The target was an aminoglycoside phosphotransferase domain-containing protein from Exiguobacterium.

Target sequence: MTNAKAGSTATVIKISDARVRKYFQASIEKQRITQEFRMLEELERTVIPTPDVFAVELEDSPFIEMQRIDGSELLDLIEPNRMTDFLDAFATLHQRIHRQQSRLAPDWHAVMYSKIRYLSSDLRPKAEQLLEMLYVPQNRGLLHGDFHFQNILVTADEKFIVIDWHDATMGPPVADVARTLLLLRTAGGTAVPDEVRRYVCREYIDRYQAVSSIQLLNLADWLRLMAILRTLEQVQDAERDQLYQLVHHPDISSYFF

Starting minibinder sequence: SMKEQYEALRADVQAKLDEIKAKADKEDEDVVDQKMFNLQLYALRKLFEIQPGFFSGRGGSRY

This is the structural model for those sequences.
């Protein structure tokens, strides 16, 4: 029996106790598959825990073969006495990623300029304005691009393994922090009350700042930009309404915190 | 229905939040913080049961 978990663009199949293969849909460009493989090879040489990679196949049924991690998603762990430790580890790991340099990850600004072309005409001018205003050529680090509780596997000996580097870029760490905050605040819509969402956002940002010397300048505008960009993703109507409300929100900081 | 599941989840989480707040003045700050963390993860885990992959709207692969 396979231990596969399917996503919309790829399927992960267990091939042995030590190995899995991530099989890609035919629509995924071979260049993107090769880039993910090379990114994971580069990360093996860093202090960031990631699955080891072994092979890439681009013909017929394209796949990346990588280390099988015997662990649970961070989201699935319920342990009343350990939540503070897990949030500390989560924020610290995110900051550690931002301290890395990559020669292979694409430039964050170039990726974002390419994305904003797909925005609706009512959002694109604001996104262009924000992206130009927030352009920062200095203080660049490795960004995960999708850092949240479902992209961390926790092993029995409590190692946190970061997965799904598909969106990795080089850019300003505040962009990645804002993306994570947006996900903690709005992902999944309104089923979780606002007060609970704000609590988690506050706890994450405080812990990130406790371990980082990086100033999170213009965070409100970064959060607004991340809300606009998330409208390009498949989100339910309630979340989409929240995202549109954020585009022109007069006090976005109080919305998050 | 899915709408009914979301509404039930929101009501459940709100009731638990109200219980935490009702006792907060009588408990250590660390205990209240732990209850809030547990409630948040409970809520998100229940949300996952209704909408798998709700964090990433791009449909990435799951390990």
């Amino acid at each position: 029996m396979t231990n596969a978990k399917a996503g919309s663009t790829a399927t992960v199949i267990k091939i042995s106790d030590a190995r899995v293969r991530k099989y890609f849909q035919a629509s995924i460009e071979k260049q993107r598959i090769t880039q993910e493989f090379r990114m994971l090879e580069e990360l093996e040489r860093t202090v960031i825990p990631t699955p080891d990679v072994f092979a890439v196949e681009l013909e017929d049924s394209p796949f990346i073969e990588m280390q099988r991690i015997d662990g649970s998603e961070l989201l699935d762990l319920i342990e009343p006495n350990r939540m503070t430790d897990f949030l500390d580890a989560f924020a610290t790991l995110h900051q550690r990623i931002h301290r890395q340099q990559s020669r292979l990850a694409p430039d964050w600004h170039a990726v974002m300029y390419s994305k904003i072309r797909y925005l609706s005409s009512d959002l694109r001018p604001k996104a262009e304005q924000l992206l130009e205003m927030l352009y920062v050529p200095q203080n660049r680090g490795l960004l995960h691009g999708d850092f949240h509780f479902q992209n961390i596997l926790v092993t029995a000996d409590e190692k946190f393994i970061v997965i799904d580097w598909h969106d990795a870029t080089m850019g300003p760490p505040v962009a990645d922090v804002a993306r994570t905050l947006l996900l903690l605040r709005t992902a999944g819509g309104t089923a979780v009350p606002d007060e609970v969402r704000r609590y988690v956002c506050r706890e994450y940002i405080d812990r990130y700042q406790a371990v980082s010397s990086i100033q999170l300048l213009n965070l409100a505008d970064w959060l607004r930009l991340m809300a606009i960009l998330r409208t390009l993703e498949q989100v339910q109507d309630a979340e989409r309404d929240q995202l549109y409300q954020l585009v022109h929100h007069p006090d976005i900081s109080s919305y998050f915190f | 229905s899915m709408k009914e599941q979301y509404e039930a989840l929101r009501a459940d989480v709100q009731a638990k939040l109200d219980e935490i707040k009702a006792k907060a003045d009588k408990e250590d700050e660390d205990v209240v913080d732990q209850k809030m963390f547990n409630l948040q993860l409970y809520a998100l885990r229940k949300l996952f049961e209704i909408q798998p992959g709700f964090f990433s709207g791009r449909g990435g692969s799951r390990y």

All structures and binding outcomes described here came from computation, and none was measured experimentally.

## Design 1: K21L

Lys21, in the binder's first helix, formed a salt bridge with target Glu195. Replacing it with leucine decreased predicted affinity. Leu21 made no stable contact with the target, suggesting that the charge pair had been useful. The starting design remained the parent sequence.

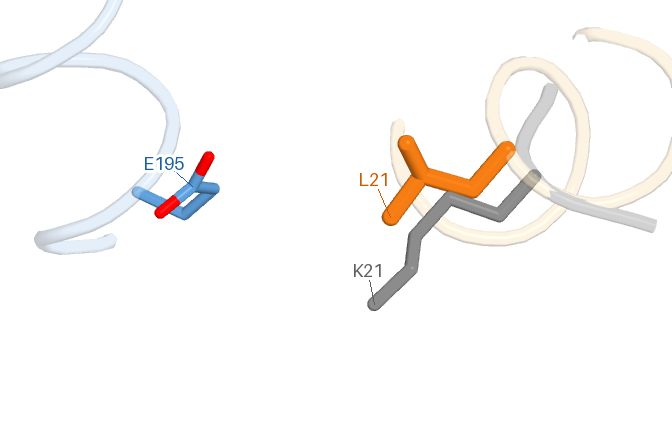
K21L beside target Glu195, with the old side chain in gray, the new one in orange and target residues in blue. Each close-up shows one of several predicted models, with close polar atoms joined by dashes; the text goes by what most predictions agree on, which may be fewer bonds.

## Design 2: L9S and R10P

Binder Leu9 and Arg10, in the first helix, both rested against target Ala191, and Arg10 hydrogen-bonded to the backbone of target Thr190. The double mutant was predicted to bind far worse and was dropped. It could not be placed reliably on the target. Proline may have disrupted the helix and serine removed a nonpolar contact, but their effects were not separated.

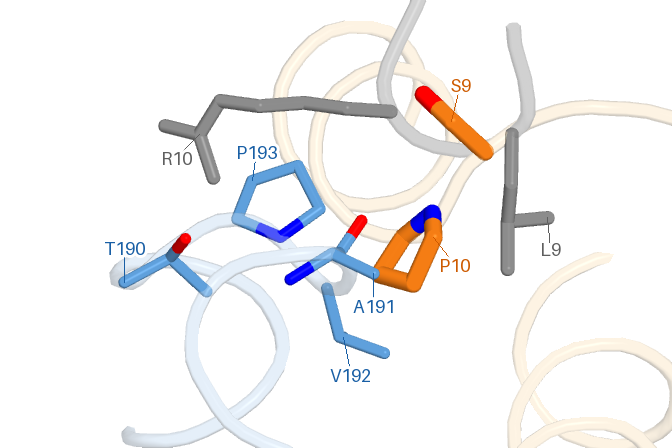
L9S and R10P laid onto the parent pose, near target Thr190, Ala191, Val192 and Pro193.

## Design 3: F48K

Phe48, in the binder's second helix, lay against target Gln150. With lysine here, predicted affinity increased greatly. Lys48 formed salt bridges with target Glu73 and Asp76, and binder Arg45 gained contact with target Leu75. A flexible, positive side chain probably suited this acidic patch better than an aromatic ring. This design became the parent sequence.

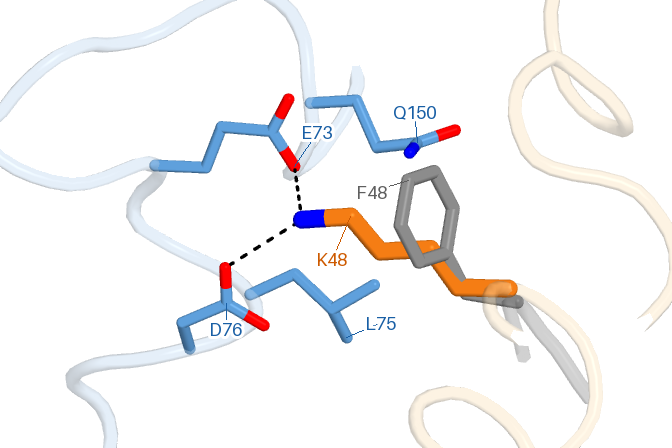
F48K with target Glu73, Leu75, Asp76 and Gln150.

## Design 4: F37Y and L39M

In the second helix, binder Phe37 contacted target Ile78, Met83, Leu87 and Val200, while binder Leu39 touched target Val196. Predicted binding was essentially unchanged, and neither mutation was kept. Tyr37 lay against target Pro80, Met83 and Tyr199, and Met39 still reached Val196. These conservative replacements apparently exchanged one set of contacts for a comparable one.

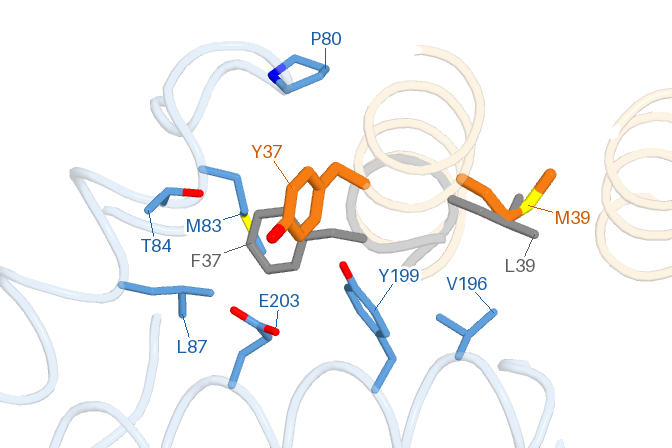
F37Y and L39M among target Pro80, Met83, Leu87, Val196 and Tyr199.

## Design 5: F54T

Phe54, in the binder's C-terminal loop, nestled against target Leu75, Ala187 and Gly188, with its backbone hydrogen-bonded to target Arg230. The mutation to threonine was computed to be unfavorable and was not retained. Of those partners, Thr54 kept only Ala187. The small polar side chain probably could not cover the surface that the ring had buried.

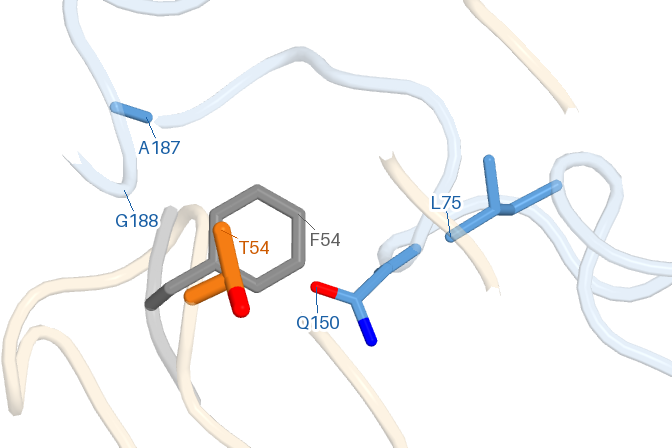
F54T beside target Leu75, Gln150, Ala187 and Gly188.

## Design 6: Q34F and Y63D

Gln34, in the binder's second helix, hydrogen-bonded to the backbone of target Pro80, and the binder's terminal Tyr63 leaned on target Lys115. This design was a much poorer predicted binder and was set aside. No reliable bound arrangement emerged, so the cause remained uncertain. Loss of the hydrogen bond, loss of the terminal ring or the added negative charge could each have contributed.

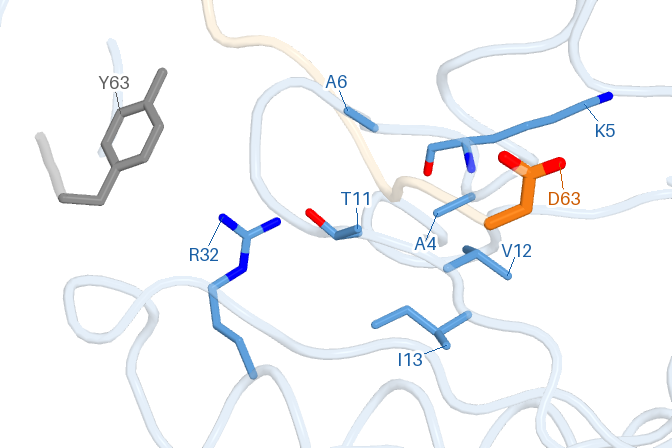
Y63D laid onto the parent pose, near target Lys5, Val12, Ile13 and Arg32.

## Design 7: R58P

Binder loop residue Arg58 formed salt bridges with target Asp146, Asp164 and Asp167, and a backbone hydrogen bond with target Thr9. Proline left predicted affinity about the same, and the parent sequence stood. Pro58 only grazed target Gln234, whose backbone bond to binder Gly57 was lost, while binder Tyr63 gained contacts with target Val12, Lys22 and Ile69. Either the salt bridges contributed little or the rearranged tail compensated.

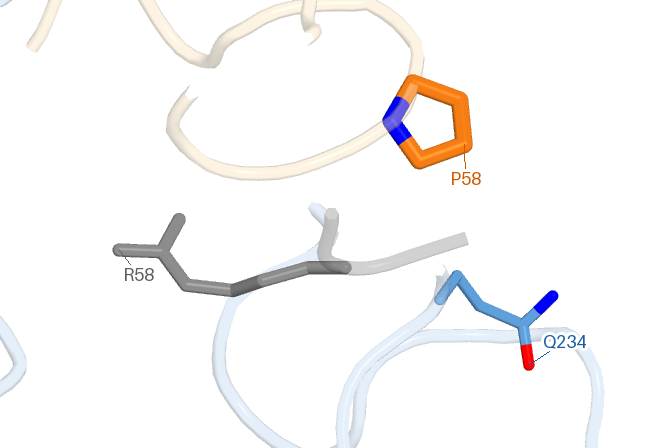
R58P near target Gln234, with the parent binder laid onto the new pose.

## Design 8: R10H and R58E

Binder Arg10 contacted target Thr190 and Ala191, and binder Arg58 paired with the target's aspartate cluster. Mutating both was computed to be neutral, and neither change was carried forward. His10 touched target Ala191 and Pro193, with a backbone bond to the former. Glu58 left the aspartates for target Ser8 and Gln234. Tolerance of a charge reversal suggested that this part of the loop could adapt.

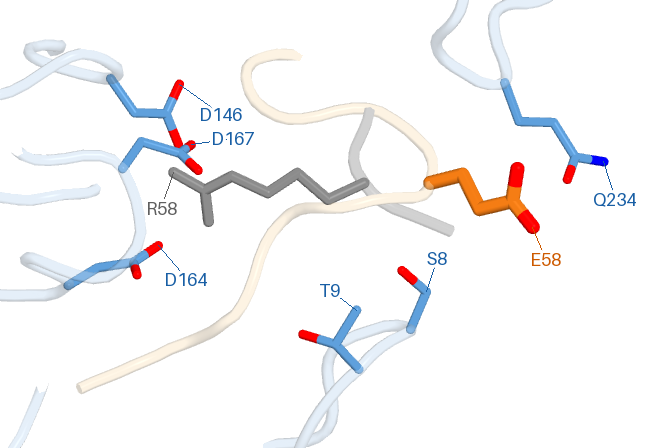
R58E with target Ser8, Thr9, Asp146, Asp164, Asp167 and Gln234.

## Design 9: L39K and R62M

Binder Leu39 sat against target Val196, whereas Arg62, in the binder's tail, only brushed target Leu232. Predicted binding was sharply reduced, and the pair was discarded. Lys39 scarcely reached Val196, and Met62 lay against target Lys5. Placing a charge beside a hydrophobic target surface was a plausible cause, although an effect of R62M could not be excluded.

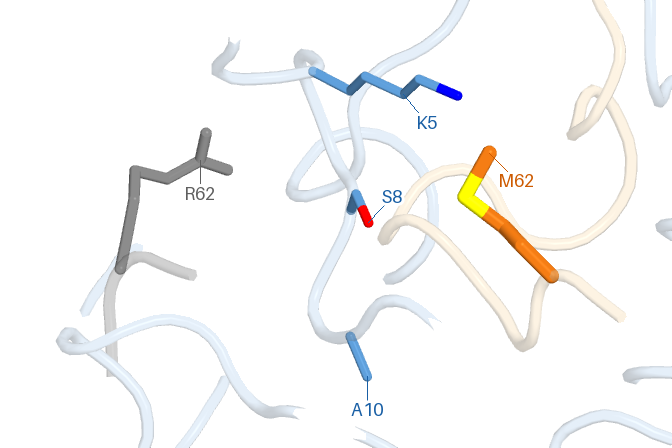
R62M near target Lys5, Ser8 and Ala10, with the parent binder laid onto the new pose.

## Design 10: R58F and S61R

In the binder's loop, Arg58 engaged the target's aspartates and Ser61 lightly touched target Ile28. The variant was predicted to bind about as well as the parent sequence, which was retained. Phe58 lay along target Gln234, Val235 and Gln236, making backbone bonds to Gly7, Ser8 and Gln234. Binder Arg61 made only glancing contacts. Position 58 again appeared able to trade salt bridges for other interactions.

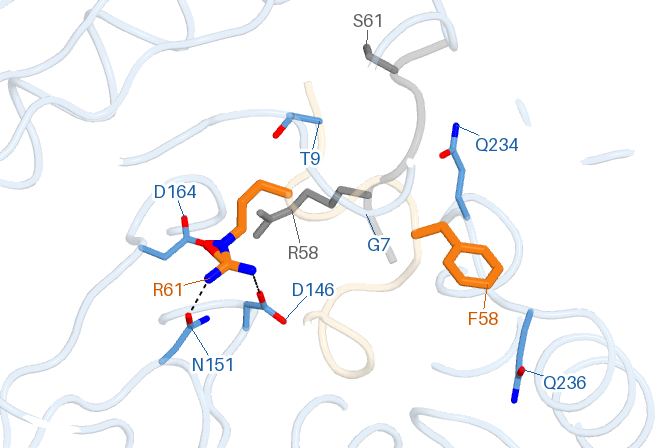
R58F and S61R near target Gly7, Thr9, Asp146, Gln234 and Gln236, with the parent binder laid onto the new pose.

## Design 11: L41M and L47P

Leu41 and Leu47, in the binder's second helix, contacted target Ile78 and Gly188, respectively. Together the mutations were computed to be strongly unfavorable, and both leucines stayed. The modelled complex was too uncertain to assign new contacts. Helix distortion by proline seemed likelier to matter than the conservative change to methionine, but neither was tested alone.

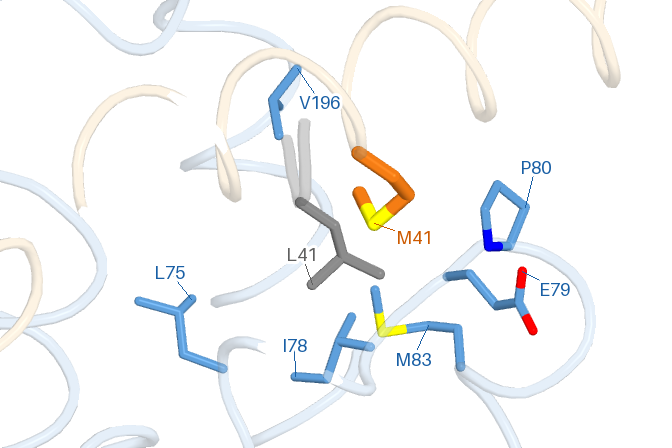
L41M among target Leu75, Ile78, Pro80 and Met83.

## Design 12: N38L and S56Y

Asn38, in the binder's second helix, touched target Pro80, and binder loop residue Ser56 hydrogen-bonded to target Asp146, His148 and, through its backbone, Arg230. Predicted affinity decreased, so the parent sequence was kept. Leu38 contacted target Pro80 and Met83, while Tyr56 engaged target His148, Gln150 and Asn151. Binder Arg58 lost its salt bridges to Asp146 and Asp167. The bulky ring may have displaced the loop, though N38L could also have contributed.

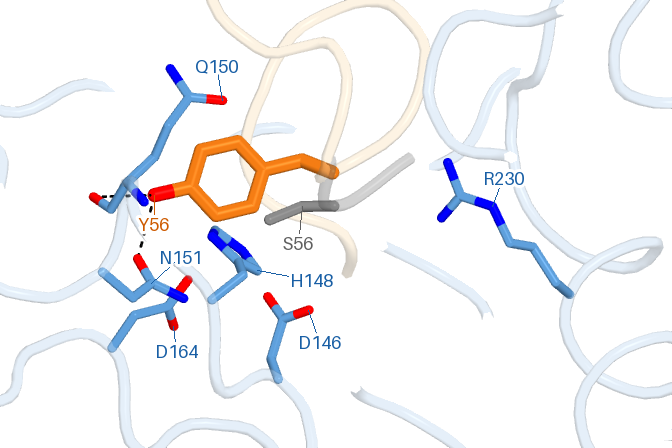
S56Y with target Asp146, His148, Gln150, Asn151 and Arg230.

## Design 13: Y6K and R58K

Tyr6, in the binder's first helix, rested on target Ala191, and binder Arg58 bridged to the target's aspartate cluster. The double mutant was a better predicted binder and became the parent sequence. Lys6 kept the Ala191 contact and added a hydrogen bond to the backbone of target Gly188. Lys58 retained bonds to target Thr9 and Asp167. Given the earlier tolerance at position 58, Lys6 was a plausible source of the gain, but it was not isolated.

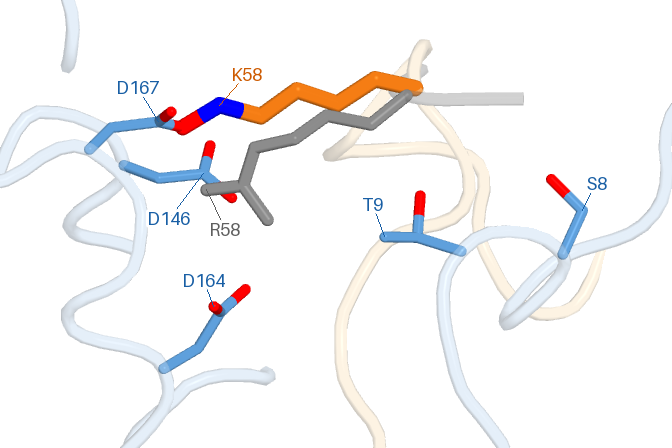
R58K beside target Ser8, Thr9, Asp146, Asp164 and Asp167.

## Design 14: R10Y and R62L

Binder Arg10 lay along target Thr190, Ala191 and Pro193, while binder Arg62 skimmed target Val12 and Ile163. There was no appreciable change in predicted binding, and the mutations were not adopted. Tyr10 lost the hydrogen bond to Thr190 but kept a backbone bond to Ala191 and covered Val192 and Pro193. Leu62 touched target Leu232. Like histidine earlier, tyrosine seemed an adequate substitute at position 10.

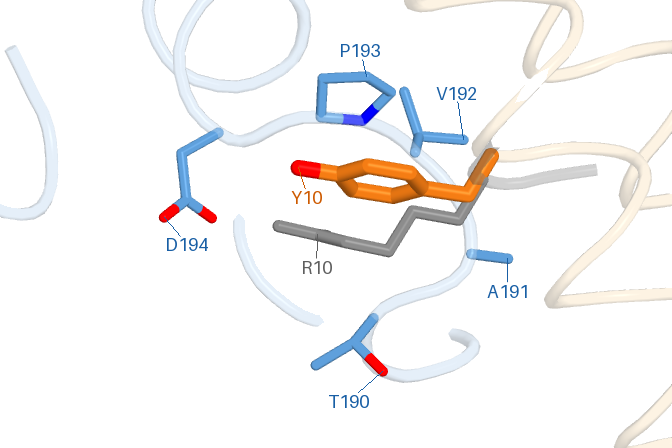
R10Y along target Thr190, Ala191, Val192, Pro193 and Asp194.

## Design 15: Q51N

Binder Gln51, in the loop after the second helix, made only marginal contact with target Gly188 and Gln236. The asparagine variant was predicted to bind worse and was dropped. Asn51 had no persistent target partner, and binder Lys6 shifted from target Gly188 and Ala191 to Gln236. The direct contacts explained little, so the cost may have arisen from this nearby rearrangement.

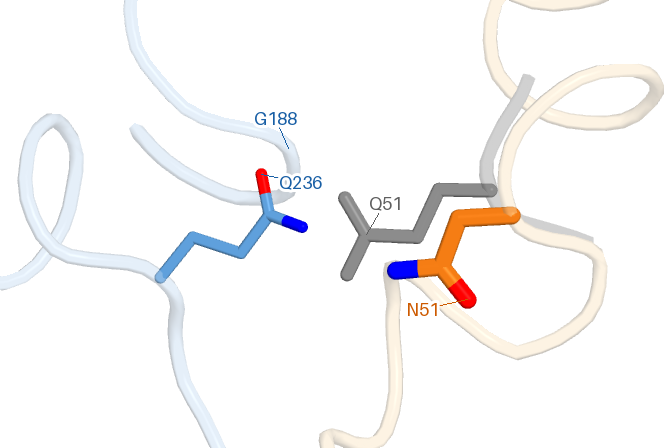
Q51N with target Gly188 and Gln236.

## Design 16: Q34W and F55L

Binder Gln34 hydrogen-bonded to the backbone of target Pro80, and binder loop residue Phe55 occupied a pocket lined by target His148, Phe149, Gln150, Leu183, Leu184 and Ala187. The mutations reduced predicted binding and were not kept. Trp34 touched Pro80 without the hydrogen bond, and Leu55 no longer reached Phe149, Leu184 or Ala187. An underfilled pocket, the missing bond or both could have been responsible.

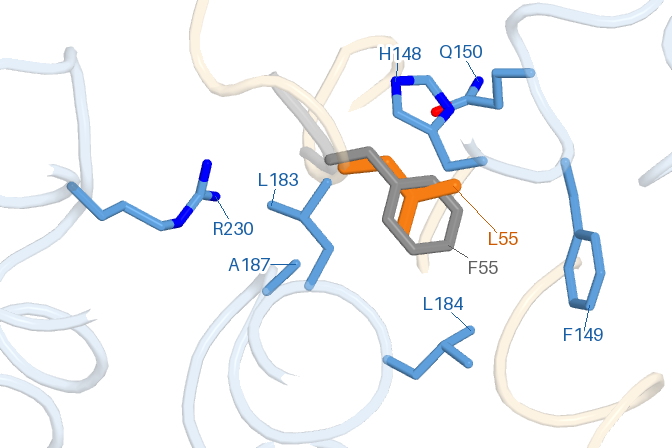
F55L among target His148, Phe149, Gln150, Leu183, Leu184 and Ala187.

## Design 17: K58R and G59R

In the binder's loop, Lys58 bonded to target Thr9 and Asp167, and Gly59 made faint contact with target Ala6, Gly7 and Ser8. Predicted affinity held roughly steady, leaving the parent sequence in place. Arg58 formed salt bridges with target Asp146, Asp164 and Asp167, and the Arg59 backbone bonded to Ser8. The result again suggested that extra charge pairs here offered little net benefit.

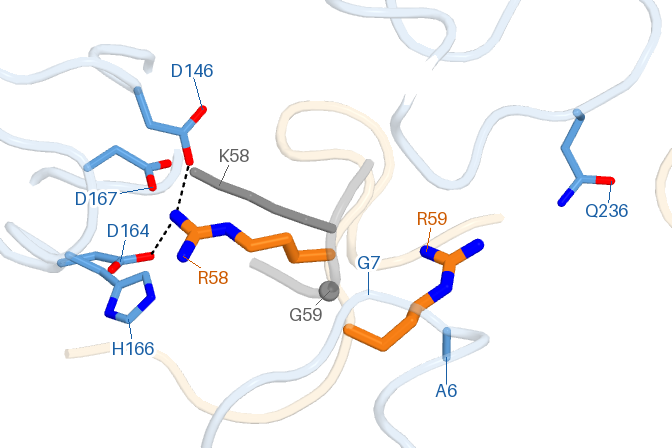
K58R and G59R near target Ala6, Gly7, Asp146, Asp164 and Asp167.

## Design 18: F37D and Q40L

In the second helix, binder Phe37 contacted target Ile78, Met83 and Leu87, while binder Gln40 touched target Val200 and hydrogen-bonded to its backbone. Predicted binding improved, and both mutations were kept. Leu40 settled among target Met83, Val196, Tyr199 and Val200, and Asp37 touched Met83 and hydrogen-bonded to Tyr199. Leucine probably matched this hydrophobic patch better than glutamine, while the new bond may have offset the lost ring. Their separate contributions were unresolved.

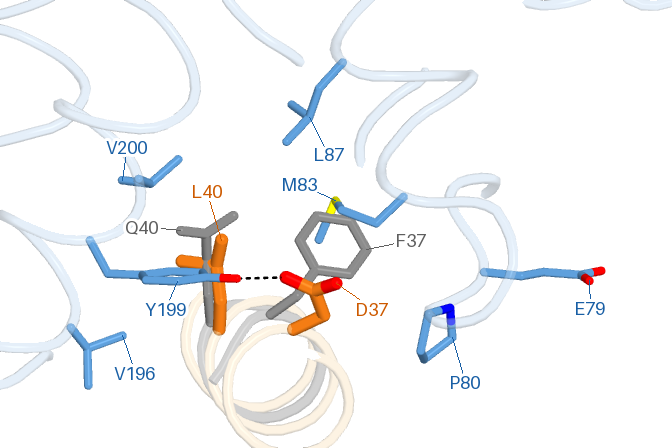
F37D and Q40L among target Met83, Leu87, Val196, Tyr199 and Val200.

## Final sequence and target preferences

Design 18 was the best overall and was predicted to bind far better than the starting design. It carried Y6K, F37D, Q40L, F48K and R58K.

Final sequence: SMKEQKEALRADVQAKLDEIKAKADKEDEDVVDQKMDNLLLYALRKLKEIQPGFFSGKGGSRY

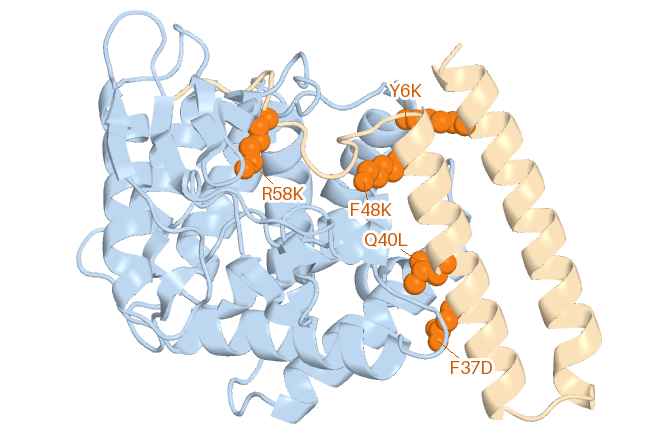
The final complex, with the target in pale blue, the binder in pale orange and side chains differing from the start as orange spheres.

The predictions favored lysine at binder position 48, facing target Glu73 and Asp76, and at position 21, facing target Glu195. They also favored large nonpolar rings in the binder's loop, with Phe54 over target Leu75 and Ala187 and, on less direct evidence, Phe55 in the pocket by target Phe149 and Leu184.

Paired mutations pointed to nonpolar side chains at binder positions 39 and 40 against the surface around target Val196, with Asp37 accepted alongside Leu40. They likewise supported hydrogen-bonding residues at binder Lys6, Gln34 and Ser56. Binder positions 10 and 58 accepted varied side chains despite their conspicuous contacts.

The predictions argued against shortening binder Gln51 or shrinking Phe54 and, with the caution due to paired mutations, against a charge at position 39, a bulky residue at 56, aspartate at 63 or proline within either helix.